The target is the CRISPR type III-B/RAMP module-associated protein Cmr5 from Desulfitobacterium dehalogenans.

Target sequence: MSVKSFYLERAKYAYDEIVEFKKKHSNNQSKSQSKLKSYSKSIPSYIKMNGLLATVAFLNNKRNGNDSVDKEAYKGLYDITVKWLKQAGFLKIENNDLLDSLVKSSPSKYKNVEREVLSLFTWIRRFAEGELEGED

Starting nanobody, numbered sequentially along the chain: QVQLVESGGGLVQAGGSLRLSCAASGFTGRFYIEAWYRQAPGKEREWVAAIITGNGDTKYADSVKGRFTISRDNAKNTVYLQMNSLKPEDTAVYYCYVLSGGEYWGQGTQVTVSA

Predicted structure:
Amino acid sequence: MSVKSFYLERAKYAYDEIVEFKKKHSNNQSKSQSKLKSYSKSIPSYIKMNGLLATVAFLNNKRNGNDSVDKEAYKGLYDITVKWLKQAGFLKIENNDLLDSLVKSSPSKYKNVEREVLSLFTWIRRFAEGELEGED
Amino acid sequence: QVQLVESGGGLVQAGGSLRLSCAASGFTGRFYIEAWYRQAPGKEREWVAAIITGNGDTKYADSVKGRFTISRDNAKNTVYLQMNSLKPEDTAVYYCYVLSGGEYWGQGTQVTVSA
Repeated sequence: MSVKSFYLERAKYAYDEIVEFKKKHSNNQSKSQSKLKSYSKSIPSYIKMNGLLATVAFLNNKRNGNDSVDKEAYKGLYDITVKWLKQAGFLKIENNDLLDSLVKSSPSKYKNVEREVLSLFTWIRRFAEGELEGED
Repeated sequence: QVQLVESGGGLVQAGGSLRLSCAASGFTGRFYIEAWYRQAPGKEREWVAAIITGNGDTKYADSVKGRFTISRDNAKNTVYLQMNSLKPEDTAVYYCYVLSGGEYWGQGTQVTVSA
């Protein structure tokens, strides 16, 4: 029958988060916007090539890195992903630690989360391209 | 002033067809998503169909797949829902939805399908 899905709820969430990121980085800090736009295109490919767990480890490392512009962009993508997975009920995530939650997940839950993250980034890429400033 | 105006609702017998229209005016931002929702009495509003503005990809709820078709006239900023093989359970108020610089909803148009 009709499936009530997160399709439009996922899109609205991604839109609101991209707009919020734009607002937060609008004071001549548009380089972070350009970086988030560029990185949002790369994440789906990284997942497909290396898997979700490796991608999350990469994001976790980069959001704690030394370059403040890159750090903010990766932190934005990491936080957007964590918040969605929590509020949509896909994972219990404590202390903003997505890696730990994934390692503890059953194989079927892990695959569902991977599918959901890919779906989320379809919207993130689209809204980042349409709303964020700067070249990617 | 941003407006969404639905039309084309009405009473039709089961097996019949209707075509809904949603004319958008006053929008200045990029259109991302245009969609139809419906709400039967005492039920929650549910998604029916969506079109991704720009690339034209369409999505449908399972309950309407193969019977309903969403389309867009880019020149008129108008989205359509062609509803074929209508069933009594399709009876609802149908709402147009647009994501463009915010979320916007039409006032709704009643569709009633008699047995």

All structures and outcomes here are computed predictions, untested in the laboratory.

## Step 1: Position 30

In the binder's CDR1, R30 only grazes the target's E129 and G130. What happens on changing R to P at position 30?

The predicted effect is positive, making this the running best. P30 brushes G130, and the binder's A50 now rests against the target's L8. Proline may help by stiffening the loop.

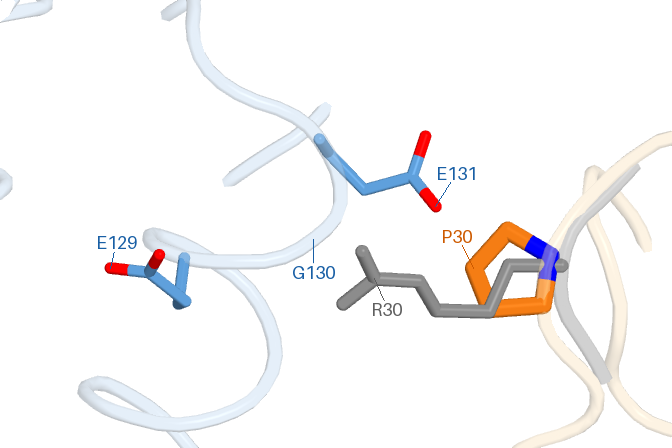
R to P at position 30 near target E129, G130 and E131, with the old side chain gray, the new orange and target residues blue. These views use one predicted model apiece and draw its polar contacts as dashes; the discussion ignores those that don't recur across predictions.

## Step 2: Position 52

I52 in CDR2 lies against the target's Y7 and W123. What about its isomer, with I to L at position 52?

The mutation is computed to be unfavorable and is dropped, with no reliable binding pose emerging. These aromatic rings may suit a side chain that branches next to the backbone, as leucine does not.

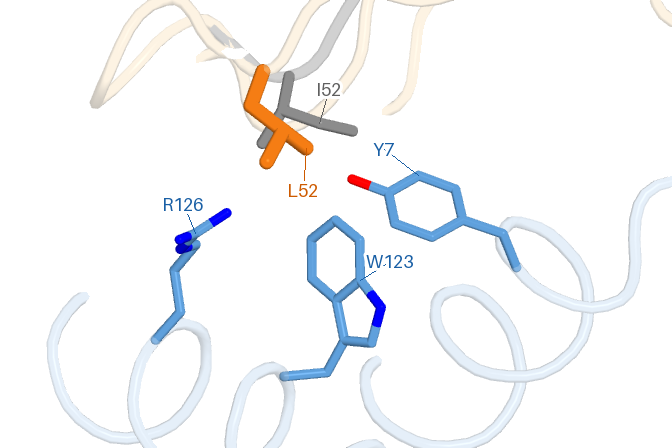
I to L at position 52, with target Y7, W123 and R126.

## Step 3: Position 35

The binder's A35 just reaches the target's L8. How does a larger residue fare, with A to W at position 35?

The predicted effect is strongly negative, so alanine stays. The binder cannot be placed with confidence, probably because the bulky indole lacks room.

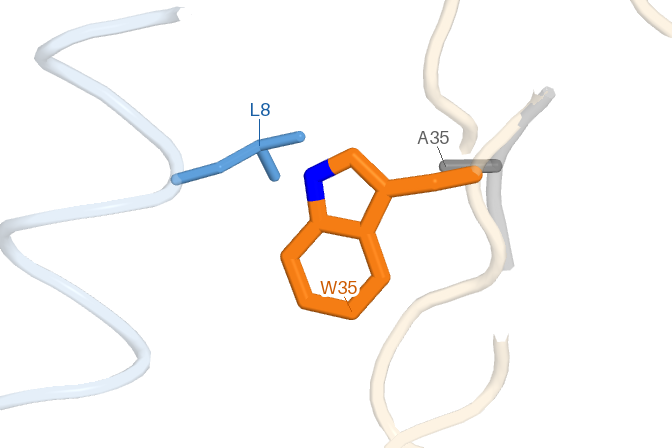
A to W at position 35, overlaid on the earlier design's pose, with target L8.

## Step 4: Position 32

Y32 in CDR1 nestles against the target's Y15, R126, F127 and E131, hydrogen-bonding to the last. What follows from Y to D at position 32?

This is computed to be highly unfavorable and is discarded. No dependable pose remains, likely because aspartate gives up the ring's packing and brings negative charge toward E131.

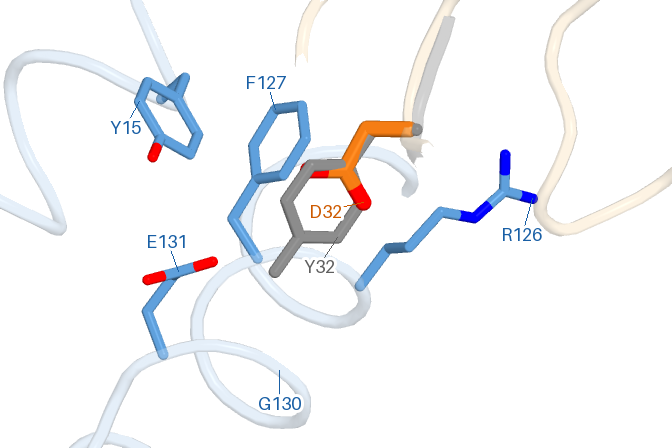
Y to D at position 32, overlaid on the earlier design's pose, with target Y15, R126, F127, G130 and E131.

## Step 5: Positions 32 and 33

Beside Y32 and its aromatic partners, the binder's I33 contacts the target's L8 and W123. What if Y to H at position 32 accompanies I to P at position 33?

The pair has a large negative predicted effect, leaves the pose uncertain and is not kept. Histidine may fall short of tyrosine's reach, and proline may distort the backbone, but their effects cannot be separated.

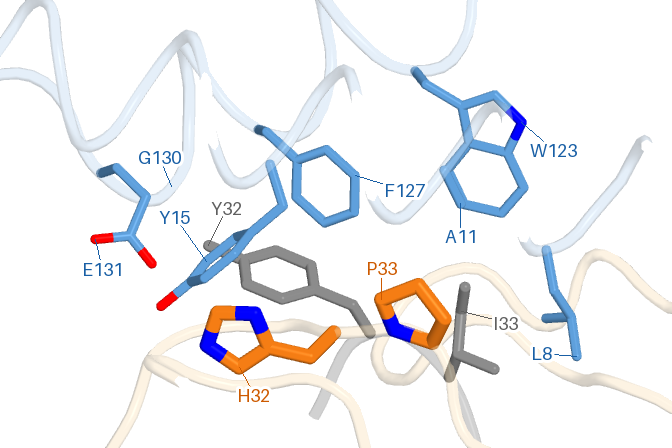
Y to H at position 32 and I to P at position 33, with target residues including L8, Y15, W123 and F127.

## Step 6: Positions 52 and 102

I52 leans on the target's Y7 and W123, while the backbone of G102 in CDR3 hydrogen-bonds to the target's Y15. How do I to V at position 52 and G to S at position 102 fare together?

They are computed to be very unfavorable, and both are set aside. No convincing pose appears. The loop may need glycine's flexibility, though this step cannot single out either mutation.

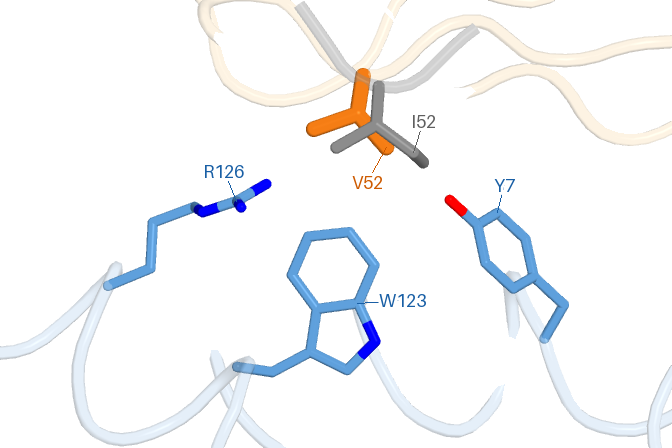
I to V at position 52, with target Y7, W123 and R126.

## Step 7: Position 33

The binder's I33 meets the target's hydrophobic L8 and W123. What does a ring do here, with I to F at position 33?

The predicted effect is negative, and isoleucine remains. The docking becomes uncertain, suggesting that this spot needs the right shape as well as hydrophobicity.

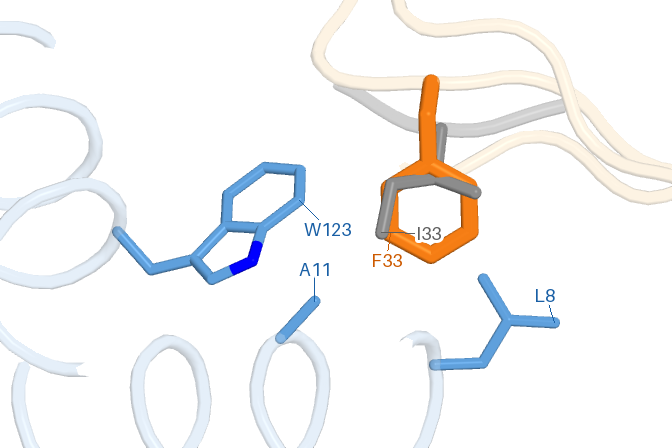
I to F at position 33, with target L8, A11 and W123.

## Step 8: Positions 32 and 103

Y32 touches the target's Y15, R126, F127 and E131, and E103 in CDR3 forms a salt bridge with the target's K12. What comes of shortening both, with Y to S at position 32 and E to D at position 103?

The combination is computed to be strongly unfavorable and is rejected, lacking a trustworthy pose. Losing the ring would fit the earlier results at position 32, but aspartate's shorter reach could contribute.

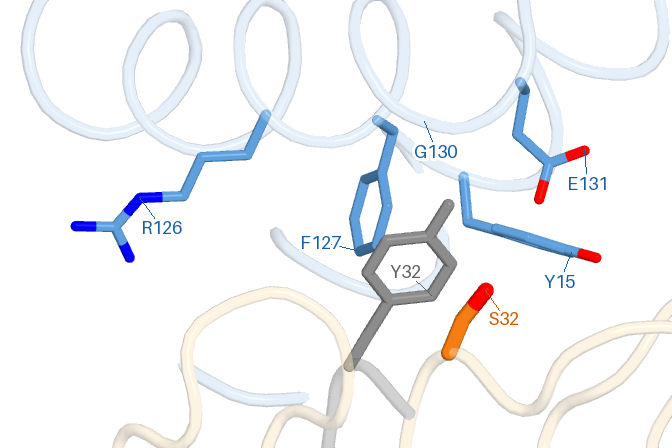
Y to S at position 32, with target Y15, R126, F127, G130 and E131.

## Step 9: Position 100

S100 in CDR3 makes no lasting contact with the target. Does S to E at position 100 matter?

Its predicted effect is large and negative, so serine stays. No reliable pose is found, which direct contacts do not explain. Glutamate might disturb the loop's shape.

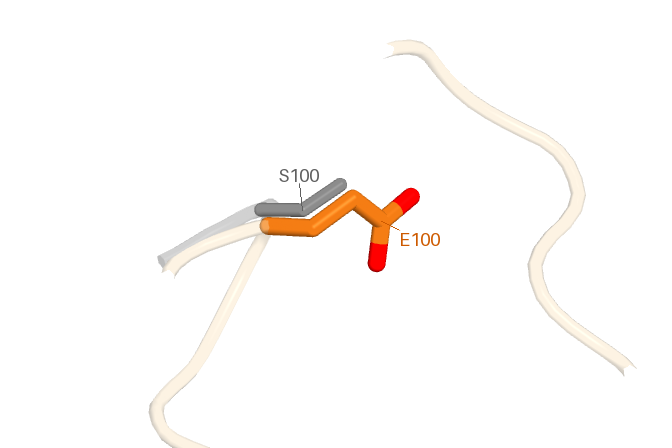
S to E at position 100, with no target residue near enough to draw.

## Step 10: Positions 52 and 53

In CDR2, I52 contacts the target's Y7 and W123, while T53 has no consistent partner. What results from I to V at position 52 with T to V at position 53?

The pair is computed to be favorable and joins the running best. V52 keeps both aromatic contacts, and the V53 backbone hydrogen-bonds to the target's R126. The loop may sit better, though neither mutation can claim the credit alone. Valine's acceptability at 52 casts suspicion on the serine in step 6.

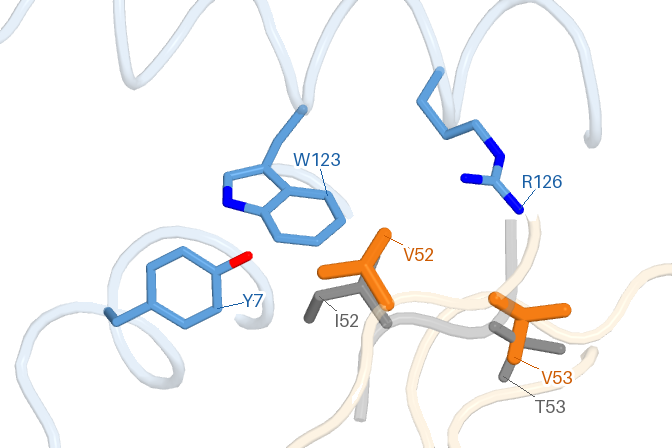
I to V at position 52 and T to V at position 53, with target Y7, W123 and R126.

## Step 11: Position 101

G101 in CDR3 skims the target's Y15 and E131. What does a positive charge do, with G to R at position 101?

The predicted effect is roughly neutral, and the running best stands. R101 forms a salt bridge with E131 and hydrogen-bonds to the target's G130 backbone, while its own backbone bonds to Y15. However, the binder's Y37 loses contact with the target's L8, perhaps offsetting the gains.

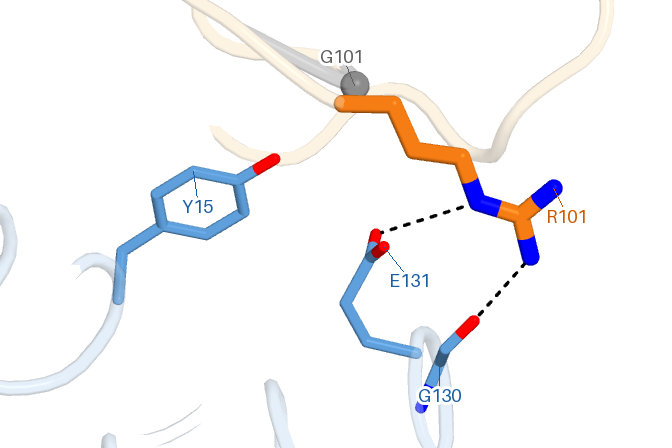
G to R at position 101, with target Y15, G130 and E131.

## Step 12: Positions 33 and 53

I33 rests on the target's L8 and W123, and the V53 backbone bonds to the target's R126. What about I to P at position 33 with V to P at position 53?

With a strongly negative predicted effect, neither is carried forward. The pose is unresolved. Proline restricts the backbone and removes its amide hydrogen, which could upset either loop.

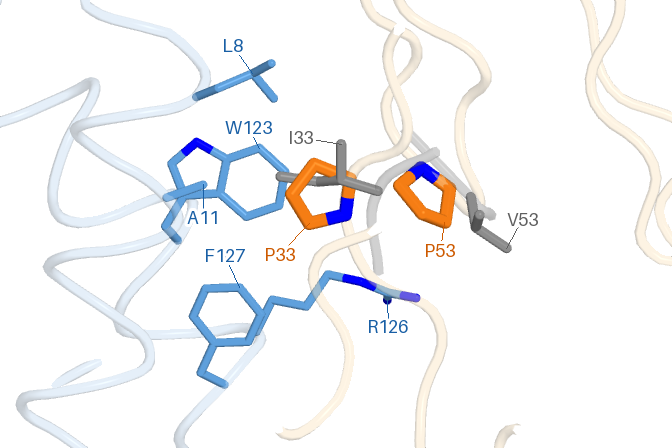
I to P at position 33 and V to P at position 53, with target L8, A11, W123, R126 and F127.

## Step 13: Position 33

The binder's I33 still contacts the target's L8 and W123. How does I to R at position 33 turn out?

It is computed to be highly unfavorable and is discarded. No credible pose forms, probably because a long, charged side chain suits this hydrophobic patch poorly.

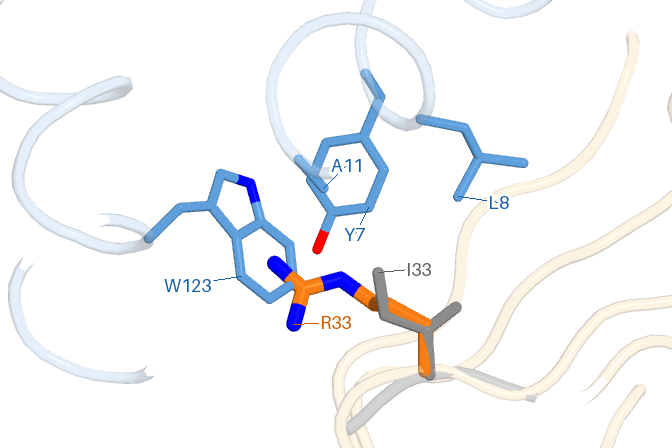
I to R at position 33, overlaid on the earlier design's pose, with target Y7, L8, A11 and W123.

## Step 14: Position 103

The binder's E103 lies against the target's K12, forming a salt bridge. What happens with E to H at position 103?

The predicted effect is large and positive, giving a new running best. H103 still lies along K12 and adds a hydrogen bond to the target's D16. Glutamate may have been repelled by that aspartate, whereas histidine can accommodate both neighbors.

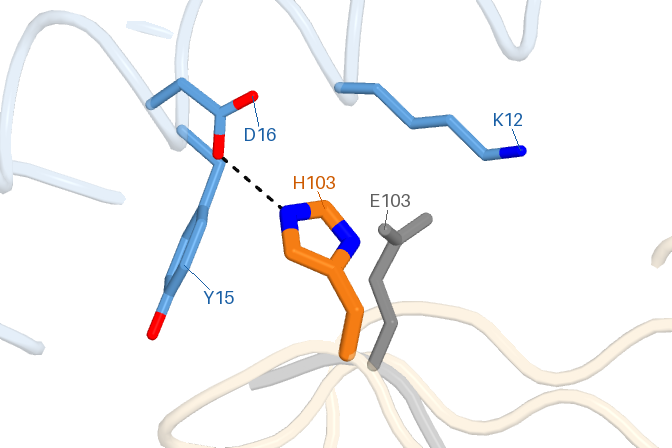
E to H at position 103, with target K12, Y15 and D16.

## Step 15: Positions 97 and 99

In CDR3, Y97 presses against the target's K12, and L99 against its Y15 and F127. What follows from Y to R at position 97 with L to M at position 99?

Together they are computed to be very unfavorable, so the running best is unchanged. The pose is uncertain. Arginine may repel K12, or methionine may fit the rings less snugly.

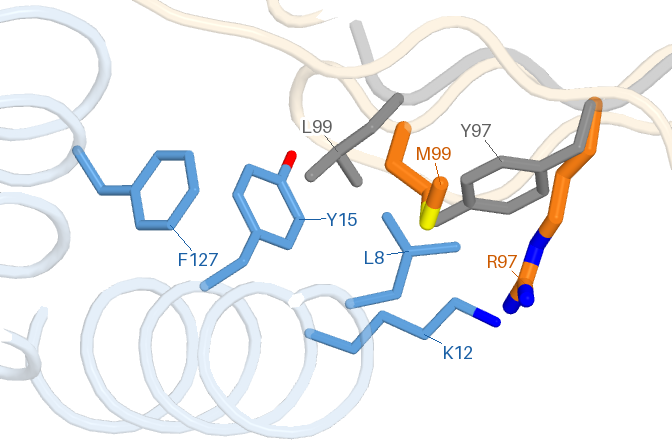
Y to R at position 97 and L to M at position 99, overlaid on the earlier design's pose, with target L8, K12, Y15 and F127.

## What the predictions favor

The best design comes from step 14 and carries P30, V52, V53 and H103. It is predicted to be far better than the start, with a confidently modelled interface.

Final sequence: QVQLVESGGGLVQAGGSLRLSCAASGFTGPFYIEAWYRQAPGKEREWVAAIVVGNGDTKYADSVKGRFTISRDNAKNTVYLQMNSLKPEDTAVYYCYVLSGGHYWGQGTQVTVSA

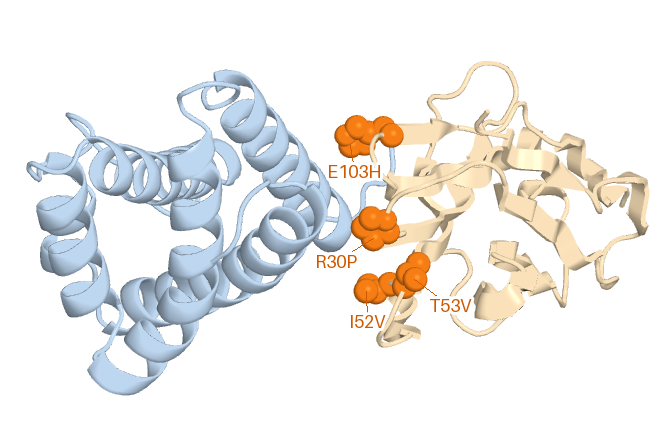
The final complex, with the target pale blue, the binder pale orange and side chains differing from the start as orange spheres.

The predictions favor close hydrophobic packing on the target's helices: tyrosine at binder position 32 against Y15, F127 and E131, isoleucine at 33 against L8 and W123, and a compact, beta-branched residue at 52 against Y7 and W123. The binder's L99 also covers Y15 and F127, while its Y97 meets K12.

Around this core, they favor histidine at 103 beside the target's K12 and D16, and proline at 30. Backbone hydrogen bonds run from binder positions 31 and 53 to R126, and from G102 to Y15.

They argue against replacing Y32 or I33, putting a bulky residue at 35, and using leucine at 52 or glutamate at 100. An added salt bridge, as at 101, need not improve predicted binding.